User: On the surface of a bacterial Rieske domain-containing protein, a histidine sits between a lysine and a leucine, close to two tryptophans. What does a small helical binder need in order to hold on there? These are the two sequences, first the target and then a 65-residue minibinder as the starting design.
Target: MLESNEDDWYPLCSIDELAEGALKKFEVNDVALVVVRIGDEHRAFPPFCPHMSEPLHESGICAGAVLTCSKHLWQWNLLTGEQQGPAEKALLMYETSVRQAKVWVRVGKELVYDYQEEDEEDDFEW
Starting binder: GIDFDALSDAELERYVDYQLRNVLGYDDMDDDQKRYERRLYRRYLRSPTFRRILREFLAYIFAAQ

In silico complex, binder last:
Amino acid sequence: MLESNEDDWYPLCSIDELAEGALKKFEVNDVALVVVRIGDEHRAFPPFCPHMSEPLHESGICAGAVLTCSKHLWQWNLLTGEQQGPAEKALLMYETSVRQAKVWVRVGKELVYDYQEEDEEDDFEW
Amino acid sequence: GIDFDALSDAELERYVDYQLRNVLGYDDMDDDQKRYERRLYRRYLRSPTFRRILREFLAYIFAAQ
């Protein structure tokens, strides 16, 4: 019934179009996402920081495998998935693959964050 | 450059204030956003782990000592 959807793979660009550590924005099947190349690997994720929806292609800085959102220093190791710094939410990721010198991404459903959480502990500790 | 490993807590707070005003556009925020950002950074600065990460990040983006 969903034969084409069982793959859910879409081509993004040639591997030559992704500079090391540069965050590049794409849209496939009406889903916006950001891709970065770290060495021979690629990572794809929703375009907004899980904290306060900062556009990561603008606020994000990659130092090696570590992505930092420069506003509040939330960090993620893009190769291991480990949260670092003050990060309180994981970075959601789409599957990627290199096929015939192109980067492909798997997008079934758009990955979204819940932005409703507030930090109230400062009020109690003062 | 600046030796971020040698900063006292008070000096580090002054650099956070600089970052809020000059990097994040603090002065252009409305009052609710200003209060939120100050409260959040005050919580973060109480954490030795956050202070270490901030020092490392500042050293990286300036690329000099």

Expert: That histidine is the target's H72. Around it lie K71, L73 and W74, with P86 and W126 nearby, so the site mixes greasy and aromatic surface with a few polar groups. The starting binder has three helices but no reliable predicted placement on the target. Everything said here about structure or binding is a computed estimate, not a measurement, and would need experiments to confirm it.

User: Start with the binder's helix 3. What does Y60R do?

Expert: In the starting design, the current lead for now, no contact of Y60 can be described with confidence. The mutation is predicted to strengthen binding by a large margin, and Y60R becomes the current lead. The new R60 only grazes the target's I61 and A63. Such light contact doesn't explain so large a gain, so the cause stays open.

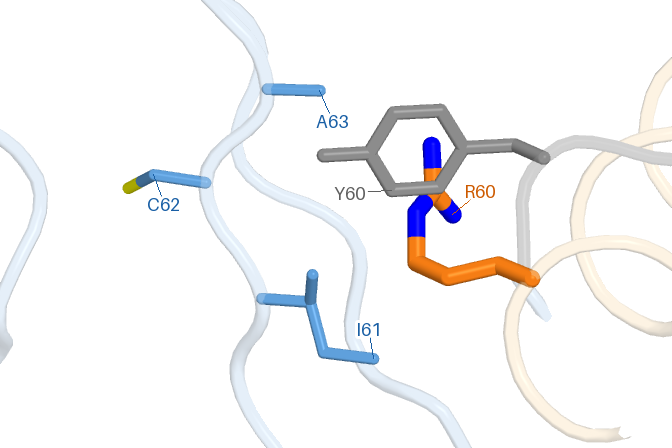
Y60R on the binder near the target's I61, C62 and A63, with the old side chain in gray, the new one in orange and the target in blue. Here and below, any dashes link polar atoms that lie close in one sampled model; a bond that most other predictions lack is treated as absent in the text.

User: Staying on helix 3, what about L54F on that lead?

Expert: L54 rests against the target's L73. Swapping it for F is predicted to strengthen binding plainly, so this mutant takes over as the current lead. F54 still rests against L73. A likely reason is size: the larger aromatic ring can cover more of that greasy leucine.

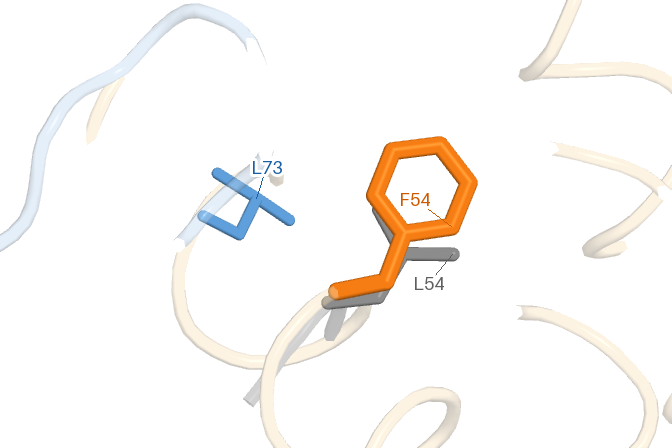
L54F on the binder beside the target's L73.

User: Next is a mutant with four mutations, V23P + E37K + I53V + R60L. What is at stake?

Expert: Quite a lot of the interface. In the current lead, V23 on helix 1 sits against the target's S70 and makes a backbone hydrogen bond to K71. E37 on helix 2 hydrogen-bonds to H72 and lies against it. On helix 3, I53 covers L73 and Q75, while R60 now rests on I61.

The combination is predicted to weaken binding severely, and the lead stays as it was. No trustworthy pose remains, so there are no new contacts to read. Proline fits poorly inside a helix, which may contribute, but the four mutations can't be separated.

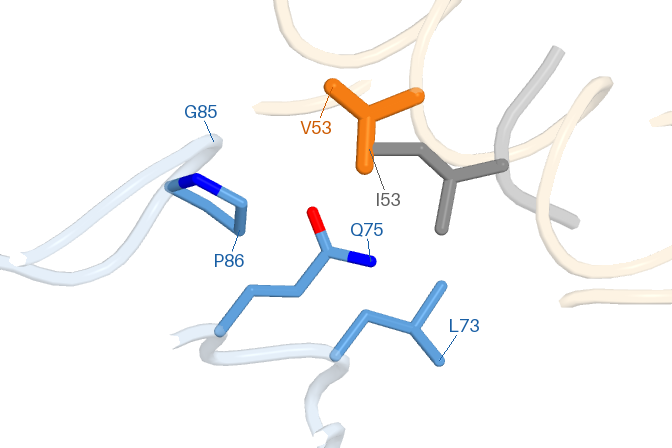
I53V on the binder, with the target's L73, Q75, G85 and P86.

User: And a single mutation on helix 2, R46M?

Expert: R46 does little in the lead beyond grazing the target's W126. Replacing it is predicted to leave binding about the same, so the lead is kept. M46 has no lasting contact with the target, and the binder's Y41 also loses its contact with H72. R46 probably had little to lose at this stage.

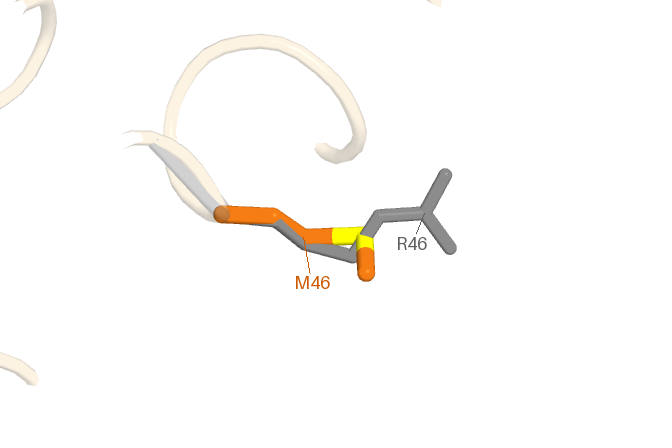
R46M, with the old binder laid onto the new pose and no target residue close enough to be drawn.

User: What if helix 2 gets a positive charge nearby, with Y44R?

Expert: Y44 has two jobs in the lead: it hydrogen-bonds to the target's W74 and packs against P86. Y44R is predicted to weaken binding by a wide margin, and the lead doesn't change. R44 does form a salt bridge with the target's E88, but both of the tyrosine's contacts are gone. The new charge pairing apparently doesn't make up for them.

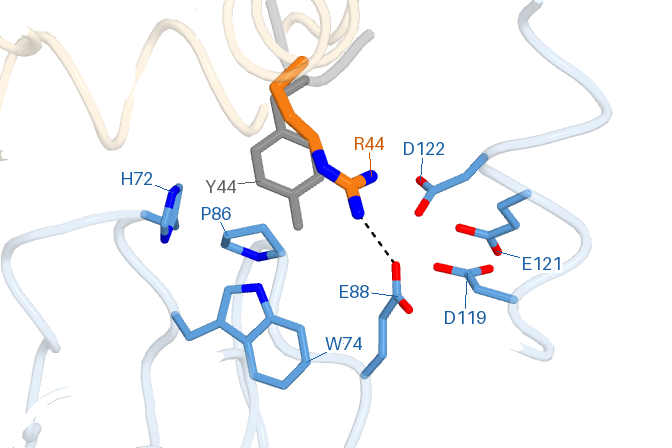
Y44R on the binder, among the target's H72, W74, P86, E88, D119, E121 and D122.

User: Position 44 can also take the opposite charge. How does L24I + R43K + Y44E + R46M compare with the lead?

Expert: L24, on helix 1, lies against the target's K71 and H72. On helix 2, R43 brushes E88, Y44 holds W74 and P86 as before, and R46 grazes W126.

Much weaker binding is predicted, so the lead stands. The model gives no dependable pose. Losing the Y44 ring is a plausible part of the problem, since glutamate can't replace its aromatic surface. R46M alone made little difference, but the other three mutations remain tangled together.

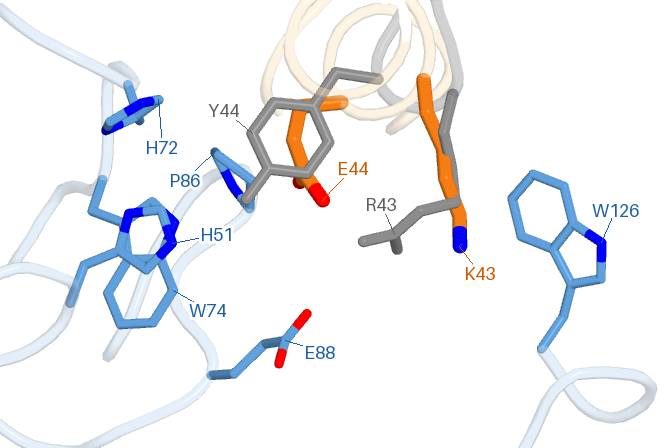
Y44E and R43K, laid onto the earlier design's pose, with the target's H51, H72, W74, P86, E88 and W126.

User: F50Y on helix 3 adds only a hydroxyl. Does the site accept it?

Expert: F50 packs against the target's L73 and P86. Despite the small change, F50Y is predicted to weaken binding drastically, and it isn't carried forward. Y50 keeps both of those contacts, and its side chain gains a hydrogen bond to the backbone of H72. Meanwhile, the binder's Y44 loses its hydrogen bond to W74. The added polar group may suit this greasy spot poorly, and the gain of one hydrogen bond comes with the loss of another.

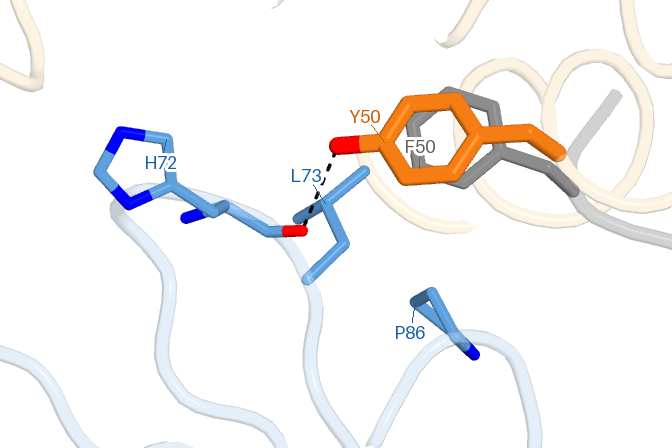
F50Y on the binder, with the target's H72, L73 and P86.

User: Here is a less polar combination: E37L + L40I + R43A + F50M.

Expert: In the lead, E37 hydrogen-bonds to the target's H72 and packs on it, and L40 packs on H72 too. R43 brushes E88, and F50 covers L73 and P86.

Binding is predicted to be far weaker, leaving the lead in place. No pose can be trusted, so no replacement contacts can be listed. E37L removes the charged, polar group that meets H72, which may matter, but this mutant can't assign blame to any one mutation.

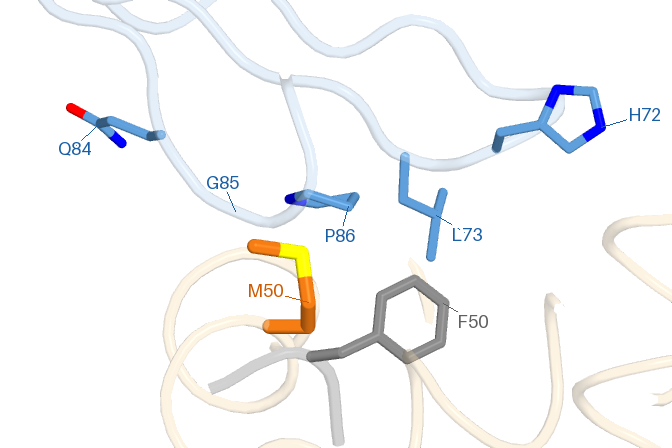
F50M, laid onto the earlier design's pose, near the target's H72, L73, Q84, G85 and P86.

User: If F does well at position 54, does an even larger ring do better? Take F54W.

Expert: F54 rests on the target's L73. Going up to tryptophan is predicted to weaken binding greatly, so F54 stays in the lead. There is no reliable pose for W54. The likely reading is that the pocket beside L73 has a size limit: phenylalanine suits it better than leucine, while tryptophan may be too bulky.

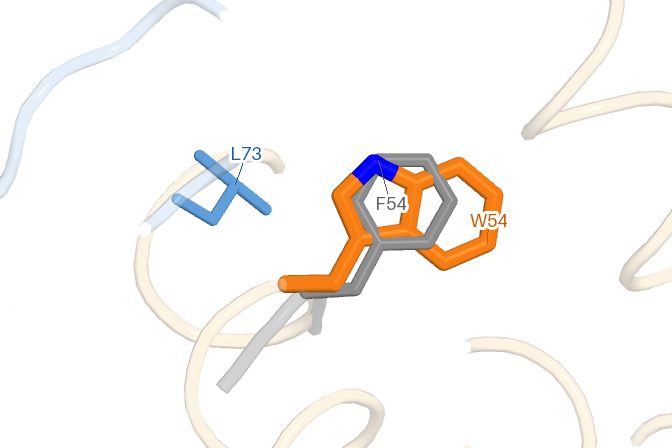
F54W on the binder beside the target's L73.

User: What about a set spread over all three helices, Q19V + Q33R + Y36F + R60Y?

Expert: The side chain of Q19, on helix 1, hydrogen-bonds to the backbone of the target's S70. On helix 2, Q33 brushes M52 and Y36 packs on it. R60, on helix 3, rests on I61.

Together, the four are predicted to give plainly stronger binding, and this mutant becomes the current lead. V19 has no steady contact, R33 still brushes M52, F36 still packs on it, and Y60 packs on I61. The binder's S47, in the loop after helix 2, now also touches W126. The contacts don't show which mutation helps, and position 60 is back to its original tyrosine.

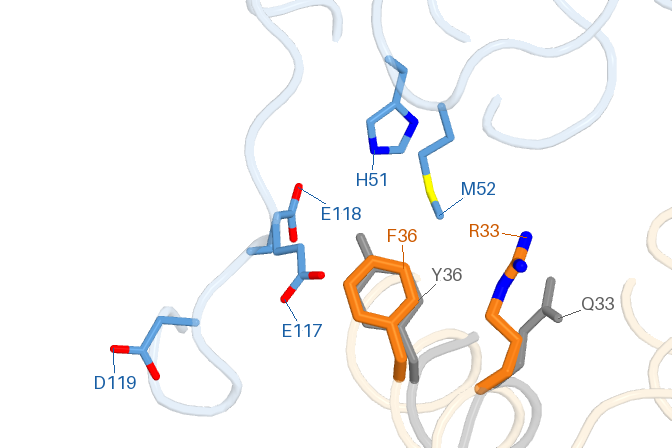
Y36F and Q33R on the binder, with the target's H51, M52, E117, E118 and D119.

User: On this new lead, what does L24Y do on helix 1?

Expert: L24 packs on the target's K71 and H72. Putting tyrosine there is predicted to weaken binding heavily, and the lead is unchanged. The side chain of Y24 hydrogen-bonds to the backbone of K71 and H72 and still packs on K71, but it no longer packs on H72. The contact between the binder's S47 and W126 disappears as well. A larger, more polar side chain probably disturbs a spot that suits a compact greasy one.

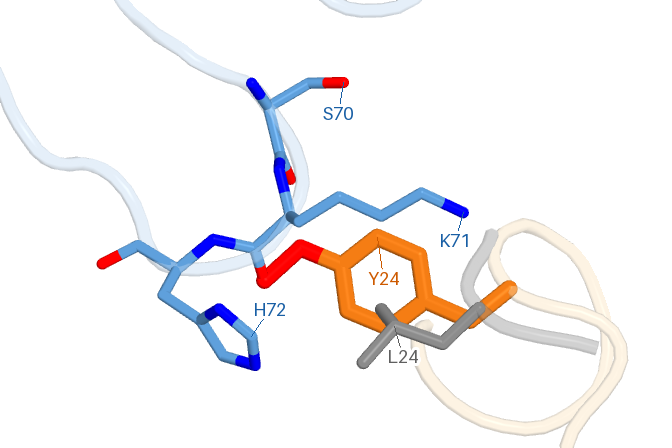
L24Y on the binder, with the target's S70, K71 and H72.

User: And L24W + Y44L + R46N + Y60L?

Expert: L24 still lies on the target's K71 and H72. Y44 hydrogen-bonds to W74 and now packs on both P86 and W126. R46 brushes F124 and E125, and Y60 packs on I61.

The prediction is a severe loss of binding, so the lead holds. No believable pose comes out. Leucine at 44 can't make the tyrosine's side-chain hydrogen bond, a likely contributor, though the mutant doesn't isolate it.

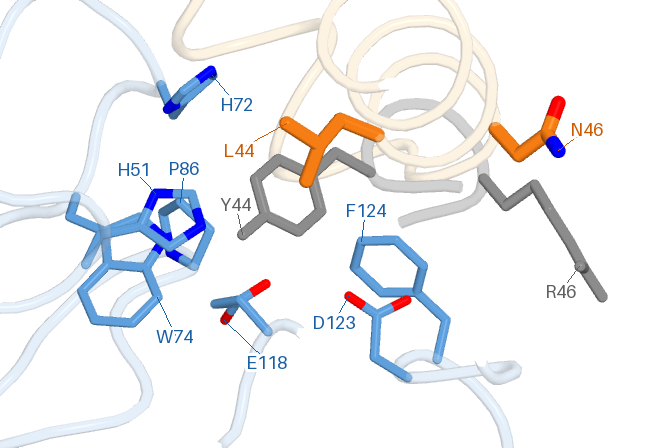
Y44L and R46N on the binder, near the target's H51, H72, W74, P86, E118, D123 and F124.

User: What happens with R39N on helix 2?

Expert: R39 makes no steady contact with the target. Its replacement is predicted to leave binding essentially unchanged, and the lead isn't replaced. N39 makes no steady contact either, which fits a position that contributes little directly.

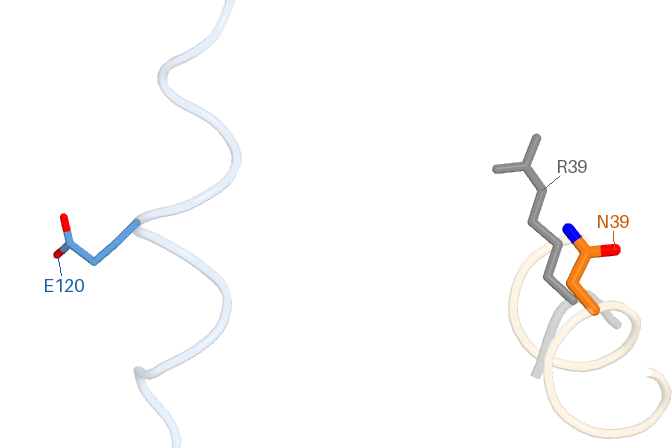
R39N on the binder, with the target's E120.

User: Does R39N behave differently in company, as in V23Y + R35F + R39N + R43I?

Expert: V23 packs on the target's S70 and makes a backbone hydrogen bond to K71. R35 and R39 have no steady contacts, while R43 now packs on F124.

This mutant is predicted to weaken binding plainly, and the lead remains. Y23 keeps the backbone hydrogen bond but not the packing on S70. F35 and N39 touch nothing steadily, and I43 loses F124. R39N alone was close to neutral, so the trouble more likely lies among the other three, perhaps in the lost arginine contact.

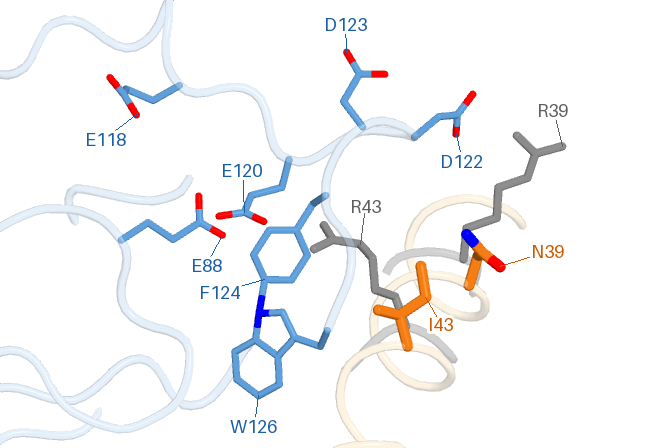
R43I and R39N on the binder, with the target's E88, E118, E120, D122, D123, F124 and W126.

User: F50M came up earlier in a group. What does it do alone on this lead?

Expert: F50 now packs on the target's L73, P86 and W126. On its own, F50M is predicted to make binding plainly weaker, so F50 is retained. M50 keeps L73 and P86 but loses W126. The binder's Y44 shifts too: it gives up its hydrogen bond to W74, bonds through its side chain to the backbone of H72, and packs on H72 and L73. L24 and Y41 both lose their packing on H72. Methionine is greasy but has no aromatic ring, which may be why it can't fully stand in.

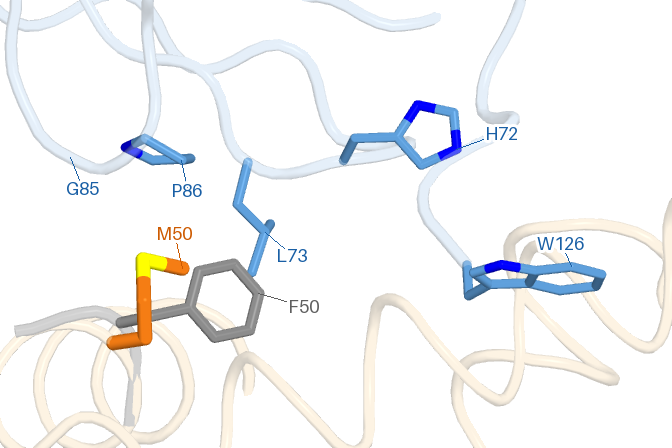
F50M on the binder, with the target's H72, L73, G85, P86 and W126.

User: And R43S by itself?

Expert: R43 packs on the target's F124. Cutting it back to serine is predicted to weaken binding to a large degree, and the lead is kept. S43 has no steady contact, and the binder's S47 also loses W126. Serine is much shorter and uncharged, so it probably can't cover the same surface.

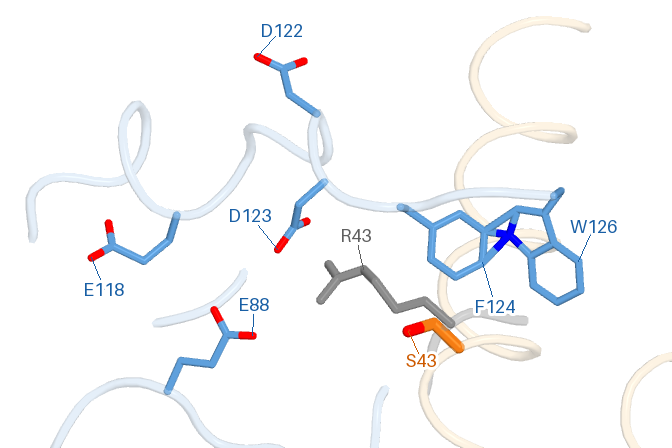
R43S on the binder, among the target's E88, E118, D122, D123, F124 and W126.

User: Would a different ring work at position 50, as in F50H?

Expert: F50 packs on the target's L73, P86 and W126. Histidine there is predicted to weaken binding very strongly, so the lead doesn't move. There is no reliable pose to describe. Histidine's ring is smaller and more polar, which is probably a poor match for these greasy neighbors.

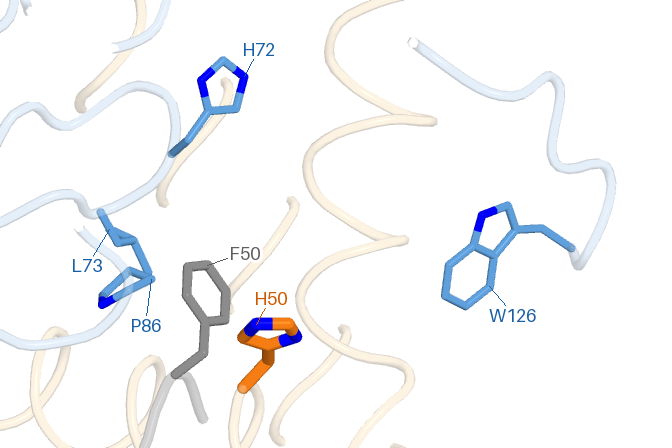
F50H on the binder, with the target's H72, L73, P86 and W126.

User: Y44F takes away just one hydroxyl. Is that tolerated?

Expert: Y44 hydrogen-bonds to the target's W74 and packs on P86 and W126. Without the hydroxyl, binding is predicted to be far weaker, and Y44 stays. F44 packs instead on H51 and H72, and all of the tyrosine's listed contacts are lost. The binder's E37 also stops packing on H72, and S47 loses W126. Since the hydroxyl is the only thing removed, its hydrogen bond probably helps hold the ring in place.

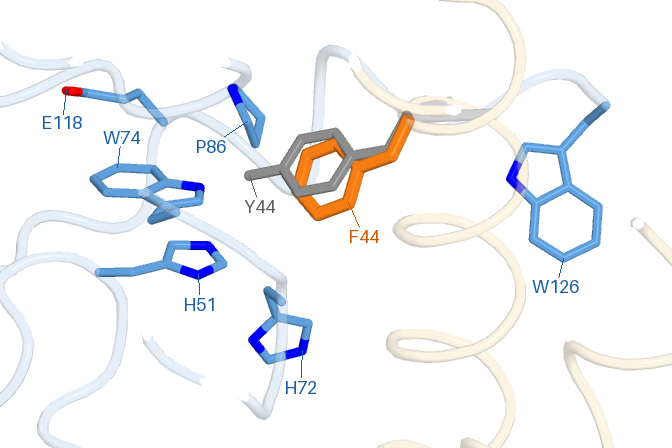
Y44F on the binder, with the target's H51, H72, W74, P86, E118 and W126.

User: Which design is the overall best, then, and what does this target want from a binder?

Expert: The best is the mutant that brought in Q19V + Q33R + Y36F + R60Y on top of L54F. It is predicted to bind far better than the starting design, with a confident interface.
Final binder: GIDFDALSDAELERYVDYVLRNVLGYDDMDDDRKRFERRLYRRYLRSPTFRRIFREFLAYIFAAQ

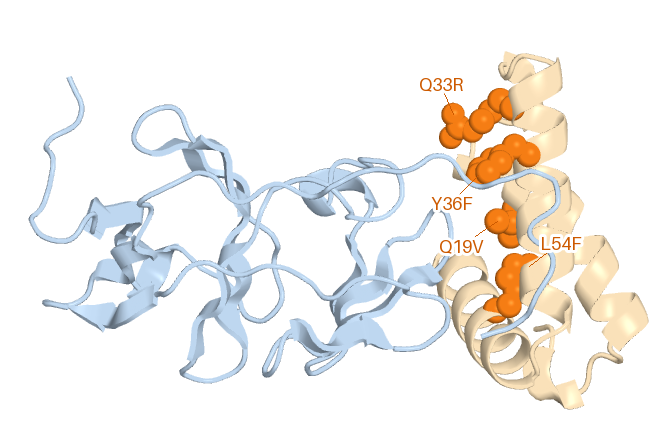
The whole final complex, with the target in pale blue, the binder in pale orange and the side chains that differ from the start as orange spheres.

The predictions favor a greasy, aromatic core with a few exact polar contacts. Y44 is the clearest case: it needs both its ring and its hydroxyl to meet the target's W74, P86 and W126, and R and F each fail there alone. Position 50 favors phenylalanine against L73, P86 and W126, because Y, H and M are all predicted to be worse. Position 54 also favors phenylalanine, with leucine weaker and tryptophan much weaker.

On helix 1, L24 suits K71 and H72, and tyrosine is a poor substitute. On helix 2, R43 should keep its reach to F124, since serine costs a lot. E37, L40 and Y41 gather around H72, with E37 and Y41 also making hydrogen bonds, to H72 and to the backbone of K71. E37 and L40 were changed only in groups, so their individual worth is less certain. The same doubt covers V23, I53 and the gains that came with the last improvement. Position 60 has held both arginine and tyrosine in leading designs, so its preference is unsettled.

R39 looks free to change, and R46M was neutral in an earlier lead. What the predictions advise against is adding polar groups to the greasy core, oversizing position 54, or trading Y44's contacts for a new salt bridge. A new hydrogen bond is no guarantee of a better design either: F50Y and L24Y each gain one and are still predicted to bind much more weakly.